Supplementary Note: Sequential Mutations in an Antibody Fv Modelled against a LysR-type Helix-Turn-Helix Domain

The target is an HTH lysR-type domain-containing protein from Actinomycetes, and the binder is an antibody Fv, with residues numbered sequentially along each chain.
Target sequence: MTLNFAQLRAFLAVVDEGGFGAAADALGITQSAVSHAVASLERSLGHAVLSRRGRSTPTSFGQELLVHARAAVTASAAITDLAERRPRRAARSGSPRRPSARDCCRTC
Starting binder, the first working design: VH: QVQLVQSGAEVAKPGTSVKLSCKASGYFFVLYAIQWVKQRPGQGLEWIGTIDLLDNSTGYAQKFQGKATLTADKSSKTVYMHLSSLASEDSAVYYCARSFSPRNARFPYWGQGTSVTVSS VL: DIVMTQSHLSMSTSLGDPVSITCKASQDISNNLAWYQQKPGQSPRRLIYSASSRNIGVPDRFTGSGAGTDFTFTISSVQAEDLAVYYCQQTKSIPATFGGGTKLEIK

Modelled complex:
Amino acid sequence: MTLNFAQLRAFLAVVDEGGFGAAADALGITQSAVSHAVASLERSLGHAVLSRRGRSTPTSFGQELLVHARAAVTASAAITDLAERRPRRAARSGSPRRPSARDCCRTC
Amino acid sequence: QVQLVQSGAEVAKPGTSVKLSCKASGYFFVLYAIQWVKQRPGQGLEWIGTIDLLDNSTGYAQKFQGKATLTADKSSKTVYMHLSSLASEDSAVYYCARSFSPRNARFPYWGQGTSVTVSS
Amino acid sequence: DIVMTQSHLSMSTSLGDPVSITCKASQDISNNLAWYQQKPGQSPRRLIYSASSRNIGVPDRFTGSGAGTDFTFTISSVQAEDLAVYYCQQTKSIPATFGGGTKLEIK
Repeated sequence: MTLNFAQLRAFLAVVDEGGFGAAADALGITQSAVSHAVASLERSLGHAVLSRRGRSTPTSFGQELLVHARAAVTASAAITDLAERRPRRAARSGSPRRPSARDCCRTC
Repeated sequence: QVQLVQSGAEVAKPGTSVKLSCKASGYFFVLYAIQWVKQRPGQGLEWIGTIDLLDNSTGYAQKFQGKATLTADKSSKTVYMHLSSLASEDSAVYYCARSFSPRNARFPYWGQGTSVTVSS
Repeated sequence: DIVMTQSHLSMSTSLGDPVSITCKASQDISNNLAWYQQKPGQSPRRLIYSASSRNIGVPDRFTGSGAGTDFTFTISSVQAEDLAVYYCQQTKSIPATFGGGTKLEIK
């Protein structure tokens, strides 16, 4: 079983924003893409994480998943913080910001 | 409930600097980016830059490079904007706003704003 | 940068009347447009996102329409609390860019 960080973030966004439409707006993608990401997460985990039809209410499994999904995002940020305490190879000129791990996953 | 609470009004002399704060609550801080927007009377709303709380990376509009510096303290869930070499054109209200990611220009939540007045 | 233009700096209306505010983008932004309300001394409040979707808690009298480069924000029956400056914003790309604003006044 391979967890997809983008699918976890889609699940968190639906809960945090209070619905699939609001999550799609926040993520800058279509609502069907949010639904696909959540459905793929549910298939990978073997459990439903949200109530159906535009609800942002977690299932009992989804409530337990929230704890771990938030911890995973926090751990990812801690890994990034560790990397920042070390010299970087090179910065890109003319870019408003350096690429992030989140942006890389979204484009990949 | 999502809240962004900004620091109080600043009055500063030209050539000095100020540090503004934006404290977040009611959501999972590291999941989102904080964007900063400037509003001068008669000049409208102008994007300054962003900080990604996931990896602390920053990005700035070209006109604010060297003027604004964004940092964060994850333990206090607070983002800071340092404005250097203040001049009269820096007198404005400064807002922080939450977006999902640094390149996401969707701002559902805004702080109340901090007024900065640069007086000679 | 994508330039957003609101052709009217102000508009006068009577309570209970409809009003429409327009916004034009310098290039095709599909439906990537938001509308904000800003009252004196307050931060901007997003009312409409994705050109026509109402934010949670926004009354039905506020609607948005349009796509591509031409967008319209409509208040079907203006109420006293609707007196504000209204801004459009393209949400397609960074840097985020805003229209110059349209002030709504009561006659």
All structures and effects described here are computed by a predictive model, and none has been measured.

The first mutant carries two mutations in CDR-H3, heavy-chain F100Q and heavy-chain R106N, and is predicted to destabilize the complex. In the working design, heavy-chain Phe100 packs against target Arg9, Ala13, Ala26 and Leu27, while heavy-chain Arg106 forms a salt bridge with target Asp25 and also hydrogen-bonds to its backbone. Neither replacement is placed reliably by the model. Gln lacks the aromatic surface of Phe and Asn lacks the charge of Arg, which may explain the loss, but the two effects cannot be separated. The working design stays as it was.

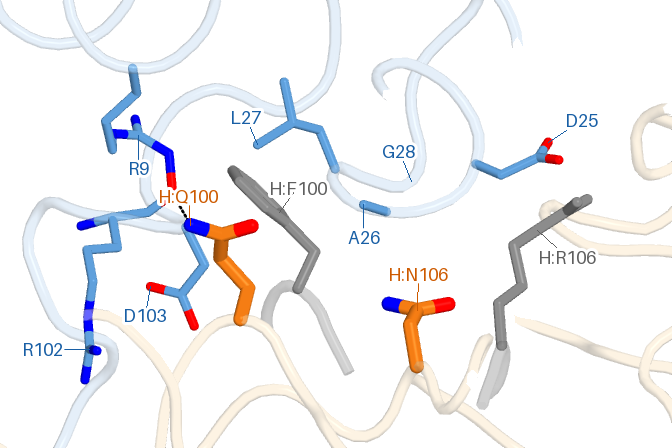
Heavy-chain F100Q and R106N, with the old side chains in gray, the new ones in orange and target residues, including Arg9, Asp25, Ala26 and Leu27, in blue. Each close-up shows one of several predicted models, with close polar atoms joined by dashes; the text goes by what most predictions agree on, which may be fewer bonds.

The next mutant carries heavy-chain N56D in CDR-H2, and its predicted effect is negative. Heavy-chain Asn56 hydrogen-bonds to target Asp81 in the working design, with target Glu84 nearby. The model gives no dependable position for Asp56. A likely reason is charge: an acidic side chain here would face acidic target residues, where the neutral amide of Asn is better tolerated. The mutation is not kept.

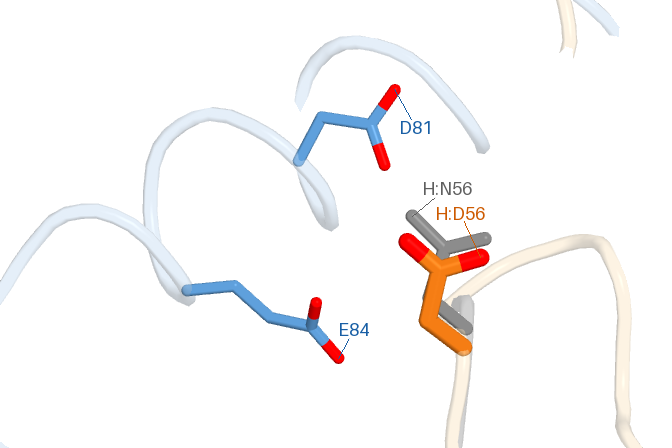
Heavy-chain N56D laid onto the earlier design's pose, with target Asp81 and Glu84 drawn.

Light-chain N55S, in CDR-L2, leaves the predicted stability essentially unchanged. Neither light-chain Asn55 nor its replacement Ser55 makes a lasting contact with the target. Exchanging one small polar residue for another away from the interface would be expected to matter little, and the working design is retained.

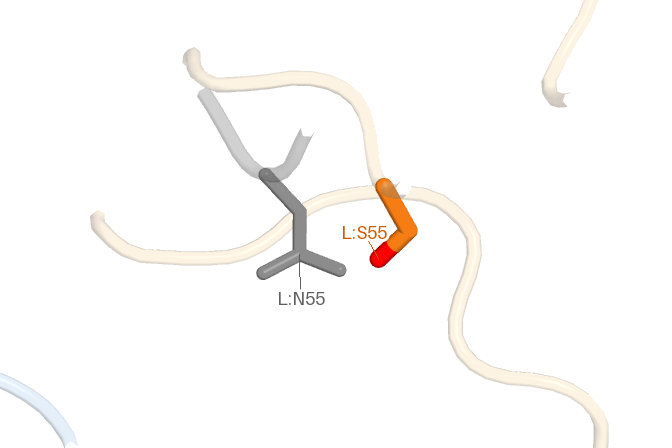
Light-chain N55S, with no target residue close enough to be drawn.

Heavy-chain R106K is combined with light-chain Y49G, a framework mutation, and this mutant ranks lower than the working design. Before the change, heavy-chain Arg106 pairs with target Asp25, and light-chain Tyr49 packs against the same residue. Afterwards, the model is unsure where either new side chain sits. Lys keeps the positive charge, whereas Gly removes the whole aromatic side chain, so lost packing is one plausible cause; the pair does not show which mutation is responsible. Both are dropped.

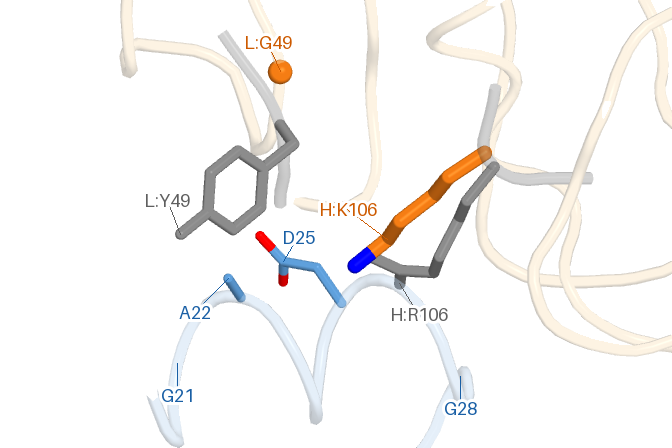
Heavy-chain R106K and light-chain Y49G, with target Gly21, Ala22, Asp25 and Gly28 drawn.

Heavy-chain L54E, in CDR-H2, is predicted to destabilize the complex. Heavy-chain Leu54 lies lightly against target Phe5, Arg9, Val73, Ser76, Ala77 and Thr80, a largely nonpolar neighborhood despite the presence of Arg9. Glu54 has no trustworthy placement. Putting a charged group among these mostly nonpolar neighbors probably costs more than it returns. Leu54 therefore remains in the working design.

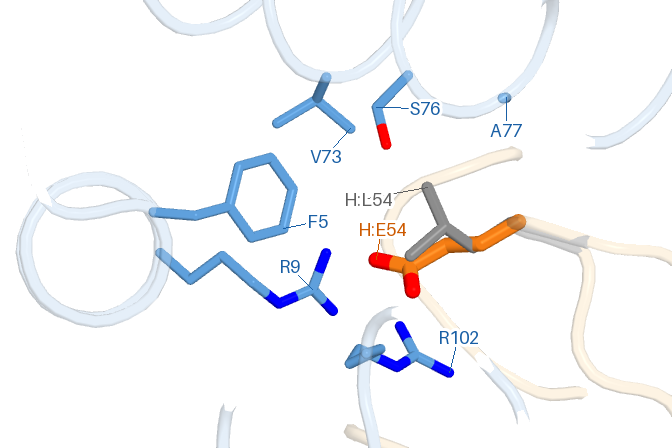
Heavy-chain L54E laid onto the earlier design's pose, with target Phe5, Arg9, Val73, Ser76, Ala77 and Arg102 drawn.

With heavy-chain P102G in CDR-H3, the mutant ranks far higher and becomes the working design. Neither Pro102 nor Gly102 has a lasting target contact, so the large predicted gain must arise indirectly. The binder shifts: heavy-chain Val30 now packs against target Thr74, and heavy-chain Leu31 against target Arg70 and Val73. In exchange, Leu31 gives up its packing on Arg9, heavy-chain Phe28 its packing on Val73, and heavy-chain Tyr32 its hydrogen bond to Glu17. Gly is more flexible than Pro, which may let the loop settle differently.

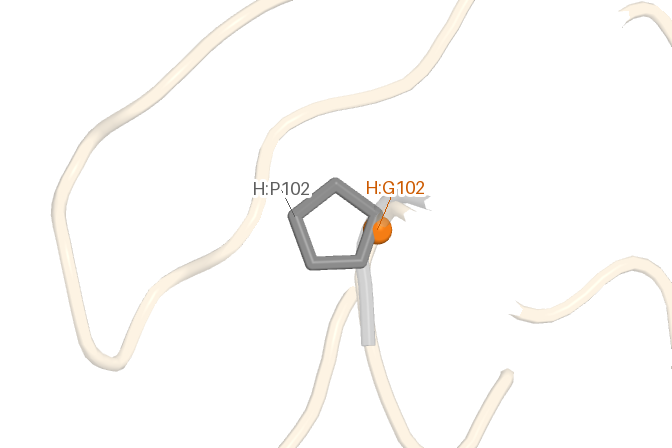
Heavy-chain P102G, with the old binder laid onto the new pose and no target residue close enough to be drawn.

Heavy-chain N104T, also in CDR-H3, has a negative predicted effect in this background. Heavy-chain Asn104 packs against target Ala26, while Thr104 only grazes Ala26 and Leu27. The pose also moves: heavy-chain Leu31 loses its backbone hydrogen bond to target Arg9 and its packing on Arg70, although heavy-chain Tyr32 regains a hydrogen bond to Glu17. The weaker contact at position 104 may contribute, but the shift prevents a clean assignment. Asn104 stays.

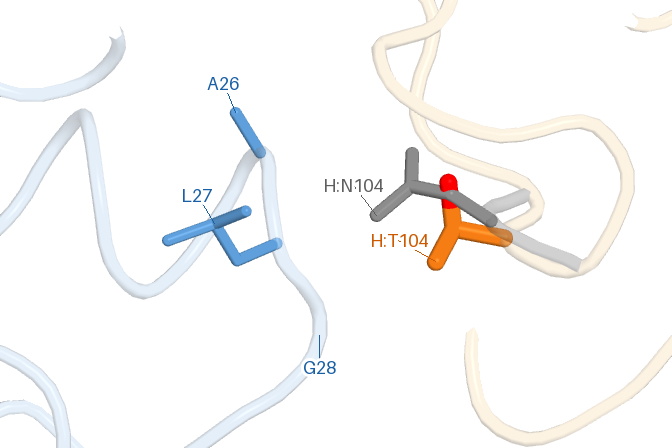
Heavy-chain N104T, with the old binder laid onto the new pose and target Ala26, Leu27 and Gly28 drawn.

Heavy-chain L31H, in CDR-H1, ranks level with the working design. Heavy-chain Leu31 packs against target Arg70 and Val73 and hydrogen-bonds to Arg9 through its own backbone. His31 keeps all of this and adds side-chain hydrogen bonds to Thr74 and to the backbone of Arg70. Elsewhere, heavy-chain Arg98 gains a salt bridge with Glu17, but heavy-chain Phe100 loses packing on Leu12 and Asp16. Those losses may offset the new polar contacts. The mutation is not carried forward.

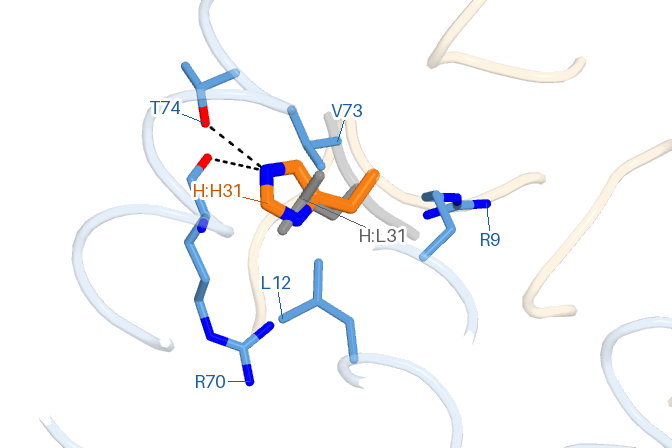
Heavy-chain L31H, with target Arg9, Leu12, Arg70, Val73 and Thr74 drawn.

Two mutations, heavy-chain L31V in CDR-H1 and heavy-chain N56G in CDR-H2, together are predicted to stabilize the complex, and the double mutant becomes the working design. Heavy-chain Val31 still packs against target Arg70 and Val73, though the backbone hydrogen bond to Arg9 is gone. Heavy-chain Asn56, which by now only brushes Asp81 and Glu84, gives way to a Gly that does not reach the target. Heavy-chain Phe28 gains packing on Val67 and Ala71, and heavy-chain Tyr32 a hydrogen bond to Arg70. This added contact may underlie the gain, but the share due to each mutation is unknown.

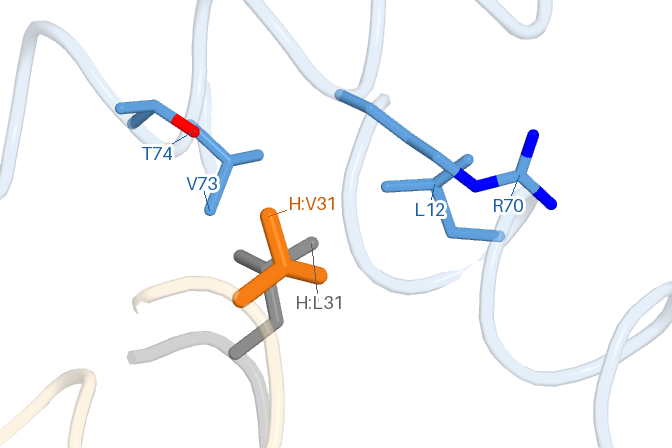
Heavy-chain L31V, with target Leu12, Arg70, Val73 and Thr74 drawn.

Heavy-chain R106V, in CDR-H3, is predicted to destabilize the complex strongly. In the current pose, heavy-chain Arg106 forms a salt bridge with target Glu17, hydrogen-bonds to that residue's backbone and packs against Ala22. Val106 is not placed with any confidence. Since Val has neither charge nor hydrogen-bonding groups in its side chain, it cannot replace the pairing with Glu17, which plausibly accounts for much of the drop. Arg106 is kept.

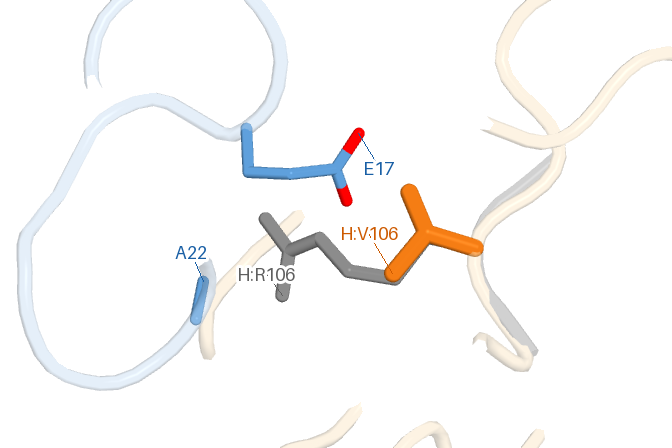
Heavy-chain R106V laid onto the earlier design's pose, with target Glu17 and Ala22 drawn.

Heavy-chain N104T is now made again, this time alongside Gly102, Val31 and Gly56. The mutant ranks higher and becomes the working design. Heavy-chain Asn104 hydrogen-bonds to target Glu17 and packs against Ala26, and Thr104 does both as well. The contacts therefore do not explain the predicted improvement, although the pose shifts somewhat. What differs from the earlier test of this mutation is the background: here Thr104 holds its contacts.

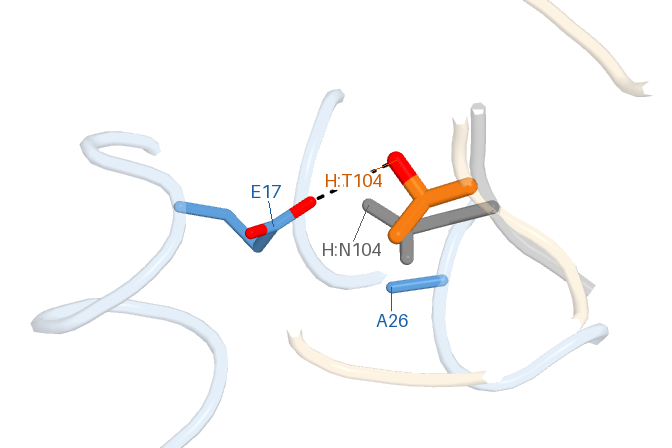
Heavy-chain N104T, with target Glu17 and Ala26 drawn.

Heavy-chain P108K, near the end of CDR-H3, has a strongly negative predicted effect. Heavy-chain Pro108 makes no lasting target contact, and Lys108 merely skims Glu17. The shifted pose gains a salt bridge from heavy-chain Arg98 to Glu17 and packing of heavy-chain Phe100 on Ala26 and Leu27. It loses the packing of heavy-chain Phe28 on Val67 and Ala71, and of heavy-chain Val31 on Arg70. Weaker CDR-H1 packing may be part of the cost. Pro108 remains.

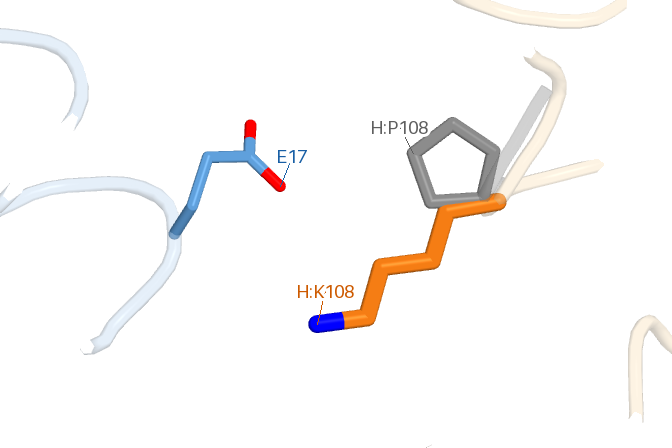
Heavy-chain P108K, with the old binder laid onto the new pose and target Glu17 drawn.

Heavy-chain V31L joins heavy-chain P108K in the next mutant, which also ranks lower than the working design, though not by as much as P108K alone. Heavy-chain Leu31 packs against target Arg9 and Leu12 in place of Arg70 and Val73, and its backbone hydrogen-bonds to Arg9. Lys108 only just meets Asp25. Heavy-chain Phe28 again leaves Val67 and Ala71, this time for Val73. The larger Leu may favor a different seat for CDR-H1, but it does not restore the ranking. Neither mutation is kept.

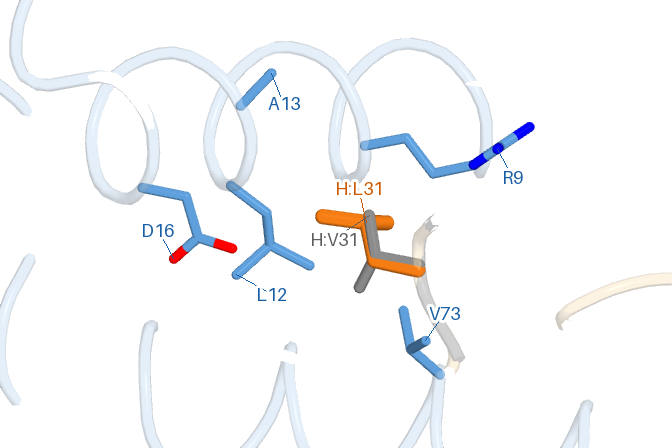
Heavy-chain V31L, with the old binder laid onto the new pose and target Arg9, Leu12, Ala13, Asp16 and Val73 drawn.

Light-chain I94E, in CDR-L3, is predicted to be severely destabilizing. Neither light-chain Ile94 nor Glu94 has a steady contact with the target, so the effect is indirect. The pose shifts, and the salt bridge between heavy-chain Lys74 and target Asp81 disappears. That loss may contribute, but the contacts do not show how a change at position 94 brings it about. Ile94 stays.

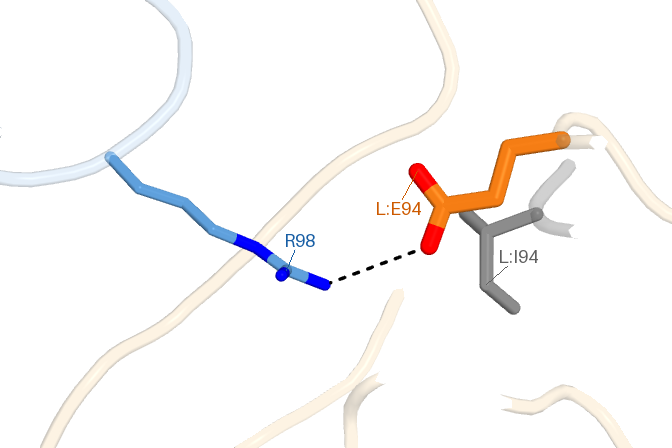
Light-chain I94E, with the old binder laid onto the new pose and target Arg98 drawn.

Heavy-chain V31L is next paired with light-chain I94E, and the predicted effect is negative, if less so than for I94E alone. Heavy-chain Leu31 packs against target Leu12, whereas Val31 packs against Arg70 and Val73. Glu94 still finds no lasting partner on the target. The binder adopts a different pose, so the contacts cannot be compared one for one, and the drop cannot be divided between the mutations. The working design is unchanged.

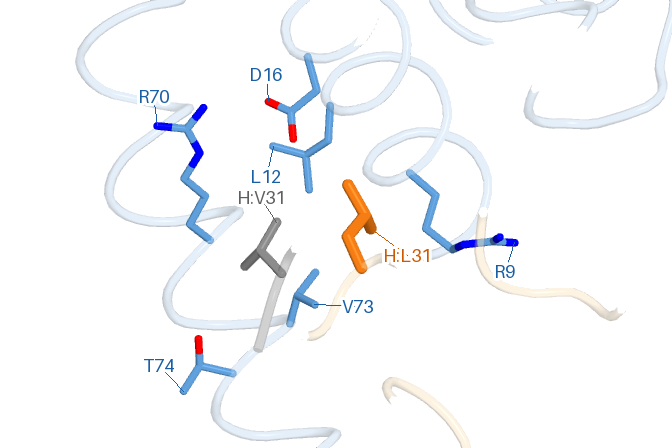
Heavy-chain V31L, with target Arg9, Leu12, Asp16, Arg70, Val73 and Thr74 drawn.

The mutant with heavy-chain V31L and heavy-chain A105L, the latter in CDR-H3, ranks far lower. Heavy-chain Leu31 again packs against target Arg9 and Leu12, with a backbone hydrogen bond to Arg9. Position 105 has no steady target contact before or after. Heavy-chain Phe28 loses Val67 and Ala71, and heavy-chain Tyr32 its packing on Asp16. The added bulk of Leu105 may disturb the loop, though this pair alone cannot show it. Both mutations are set aside.

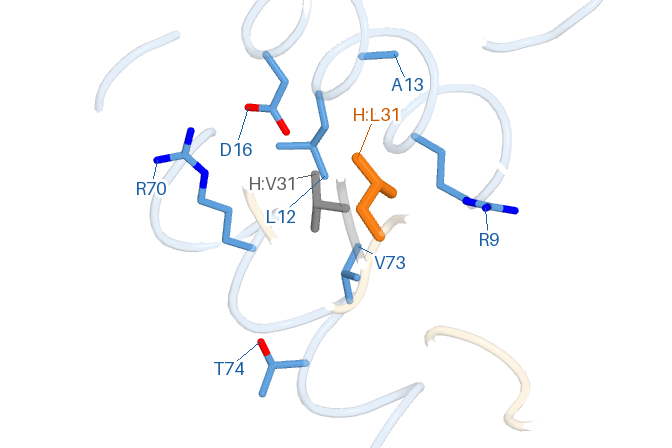
Heavy-chain V31L, with target Arg9, Leu12, Ala13, Asp16, Arg70, Val73 and Thr74 drawn.

Light-chain K92E, in CDR-L3, makes no real difference to the predicted stability. Light-chain Lys92 comes only marginally close to target Asp25, and Glu92 makes no steady contact. Reversing the charge might be expected to hurt beside an acidic residue, but so slight a contact probably leaves little to lose. The mutation is not adopted.

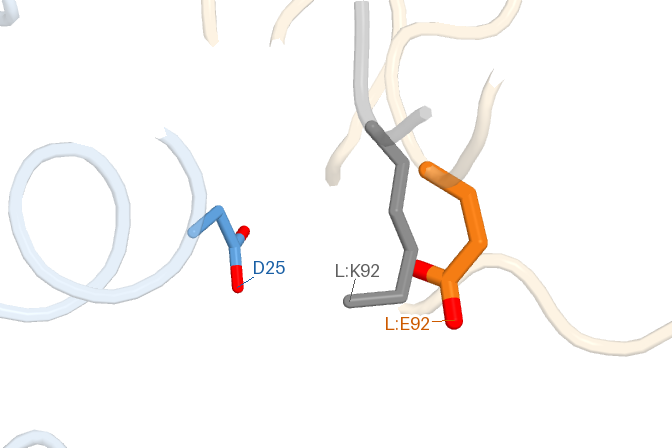
Light-chain K92E, with target Asp25 drawn.

Heavy-chain A105L, now without a partner mutation, is predicted to destabilize the complex strongly. Neither Ala105 nor Leu105 touches the target steadily. In the shifted pose, heavy-chain Phe28 loses Val67 and heavy-chain Val31 loses Arg70, while Val31 gains packing on Thr74 and backbone hydrogen bonds form from Val31 and Phe100 to Arg9. The larger side chain may displace the loop, since the new contacts do not offset the drop. Ala105 is retained.

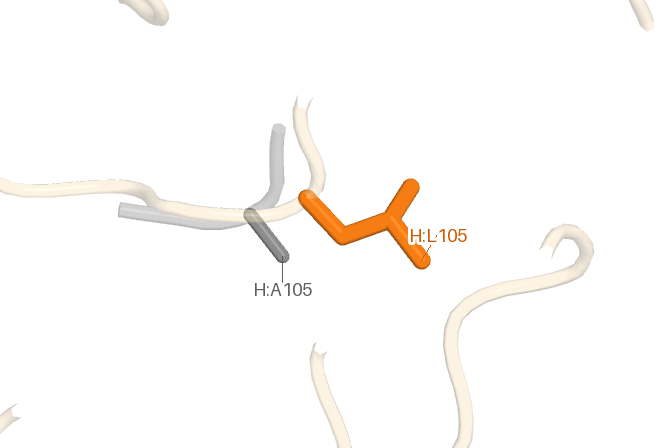
Heavy-chain A105L, with no target residue close enough to be drawn.

The best design overall is therefore the one carrying heavy-chain P102G, L31V, N56G and N104T, which ranks far higher than the starting binder.
Best design: VH: QVQLVQSGAEVAKPGTSVKLSCKASGYFFVVYAIQWVKQRPGQGLEWIGTIDLLDGSTGYAQKFQGKATLTADKSSKTVYMHLSSLASEDSAVYYCARSFSGRTARFPYWGQGTSVTVSS VL: DIVMTQSHLSMSTSLGDPVSITCKASQDISNNLAWYQQKPGQSPRRLIYSASSRNIGVPDRFTGSGAGTDFTFTISSVQAEDLAVYYCQQTKSIPATFGGGTKLEIK

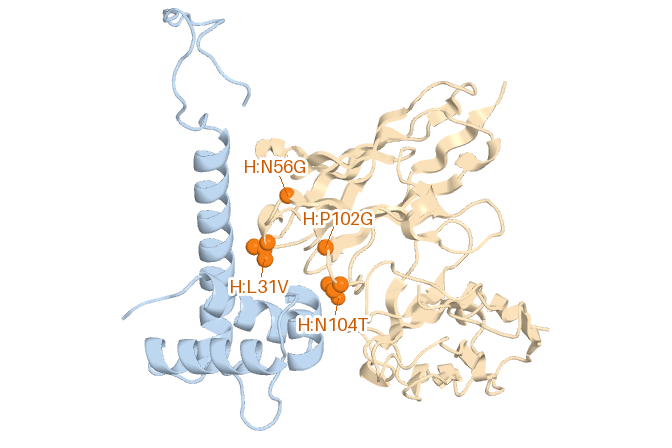
The whole complex, with the target in pale blue, the binder in pale orange and the side chains that differ from the start shown as orange spheres.

Taken together, the predictions favor a binder whose heavy chain does most of the work. CDR-H1 supplies nonpolar packing: Phe28 on target Val67, Arg70 and Ala71, and Val31 on Arg70 and Val73. Val31 entered together with N56G, so its own benefit is unproven; His at position 31 is neutral, and Leu appears later only in mutants that carry another mutation and rank lower. In CDR-H2, position 54 suits a nonpolar side chain rather than Glu, and position 56 should not be acidic near Asp81 and Glu84.

In CDR-H3, Arg106 answers the acidic Glu17, and the uncharged Val costs a great deal there. Asn and Lys also accompany losses at this position, but only alongside other mutations. Phe100 offers broad aromatic packing on Arg9, Leu12 and Ala13; its replacement by Gln was tested only in a pair. Thr104 helps in the later background but not in the earlier one, so it should be judged in context.

Residues without direct contact also matter. Gly102 is strongly favored over Pro, whereas Lys at heavy-chain 108, Leu at heavy-chain 105 and Glu at light-chain 94 are best avoided. Light-chain positions 55 and 92 tolerate the mutations tried.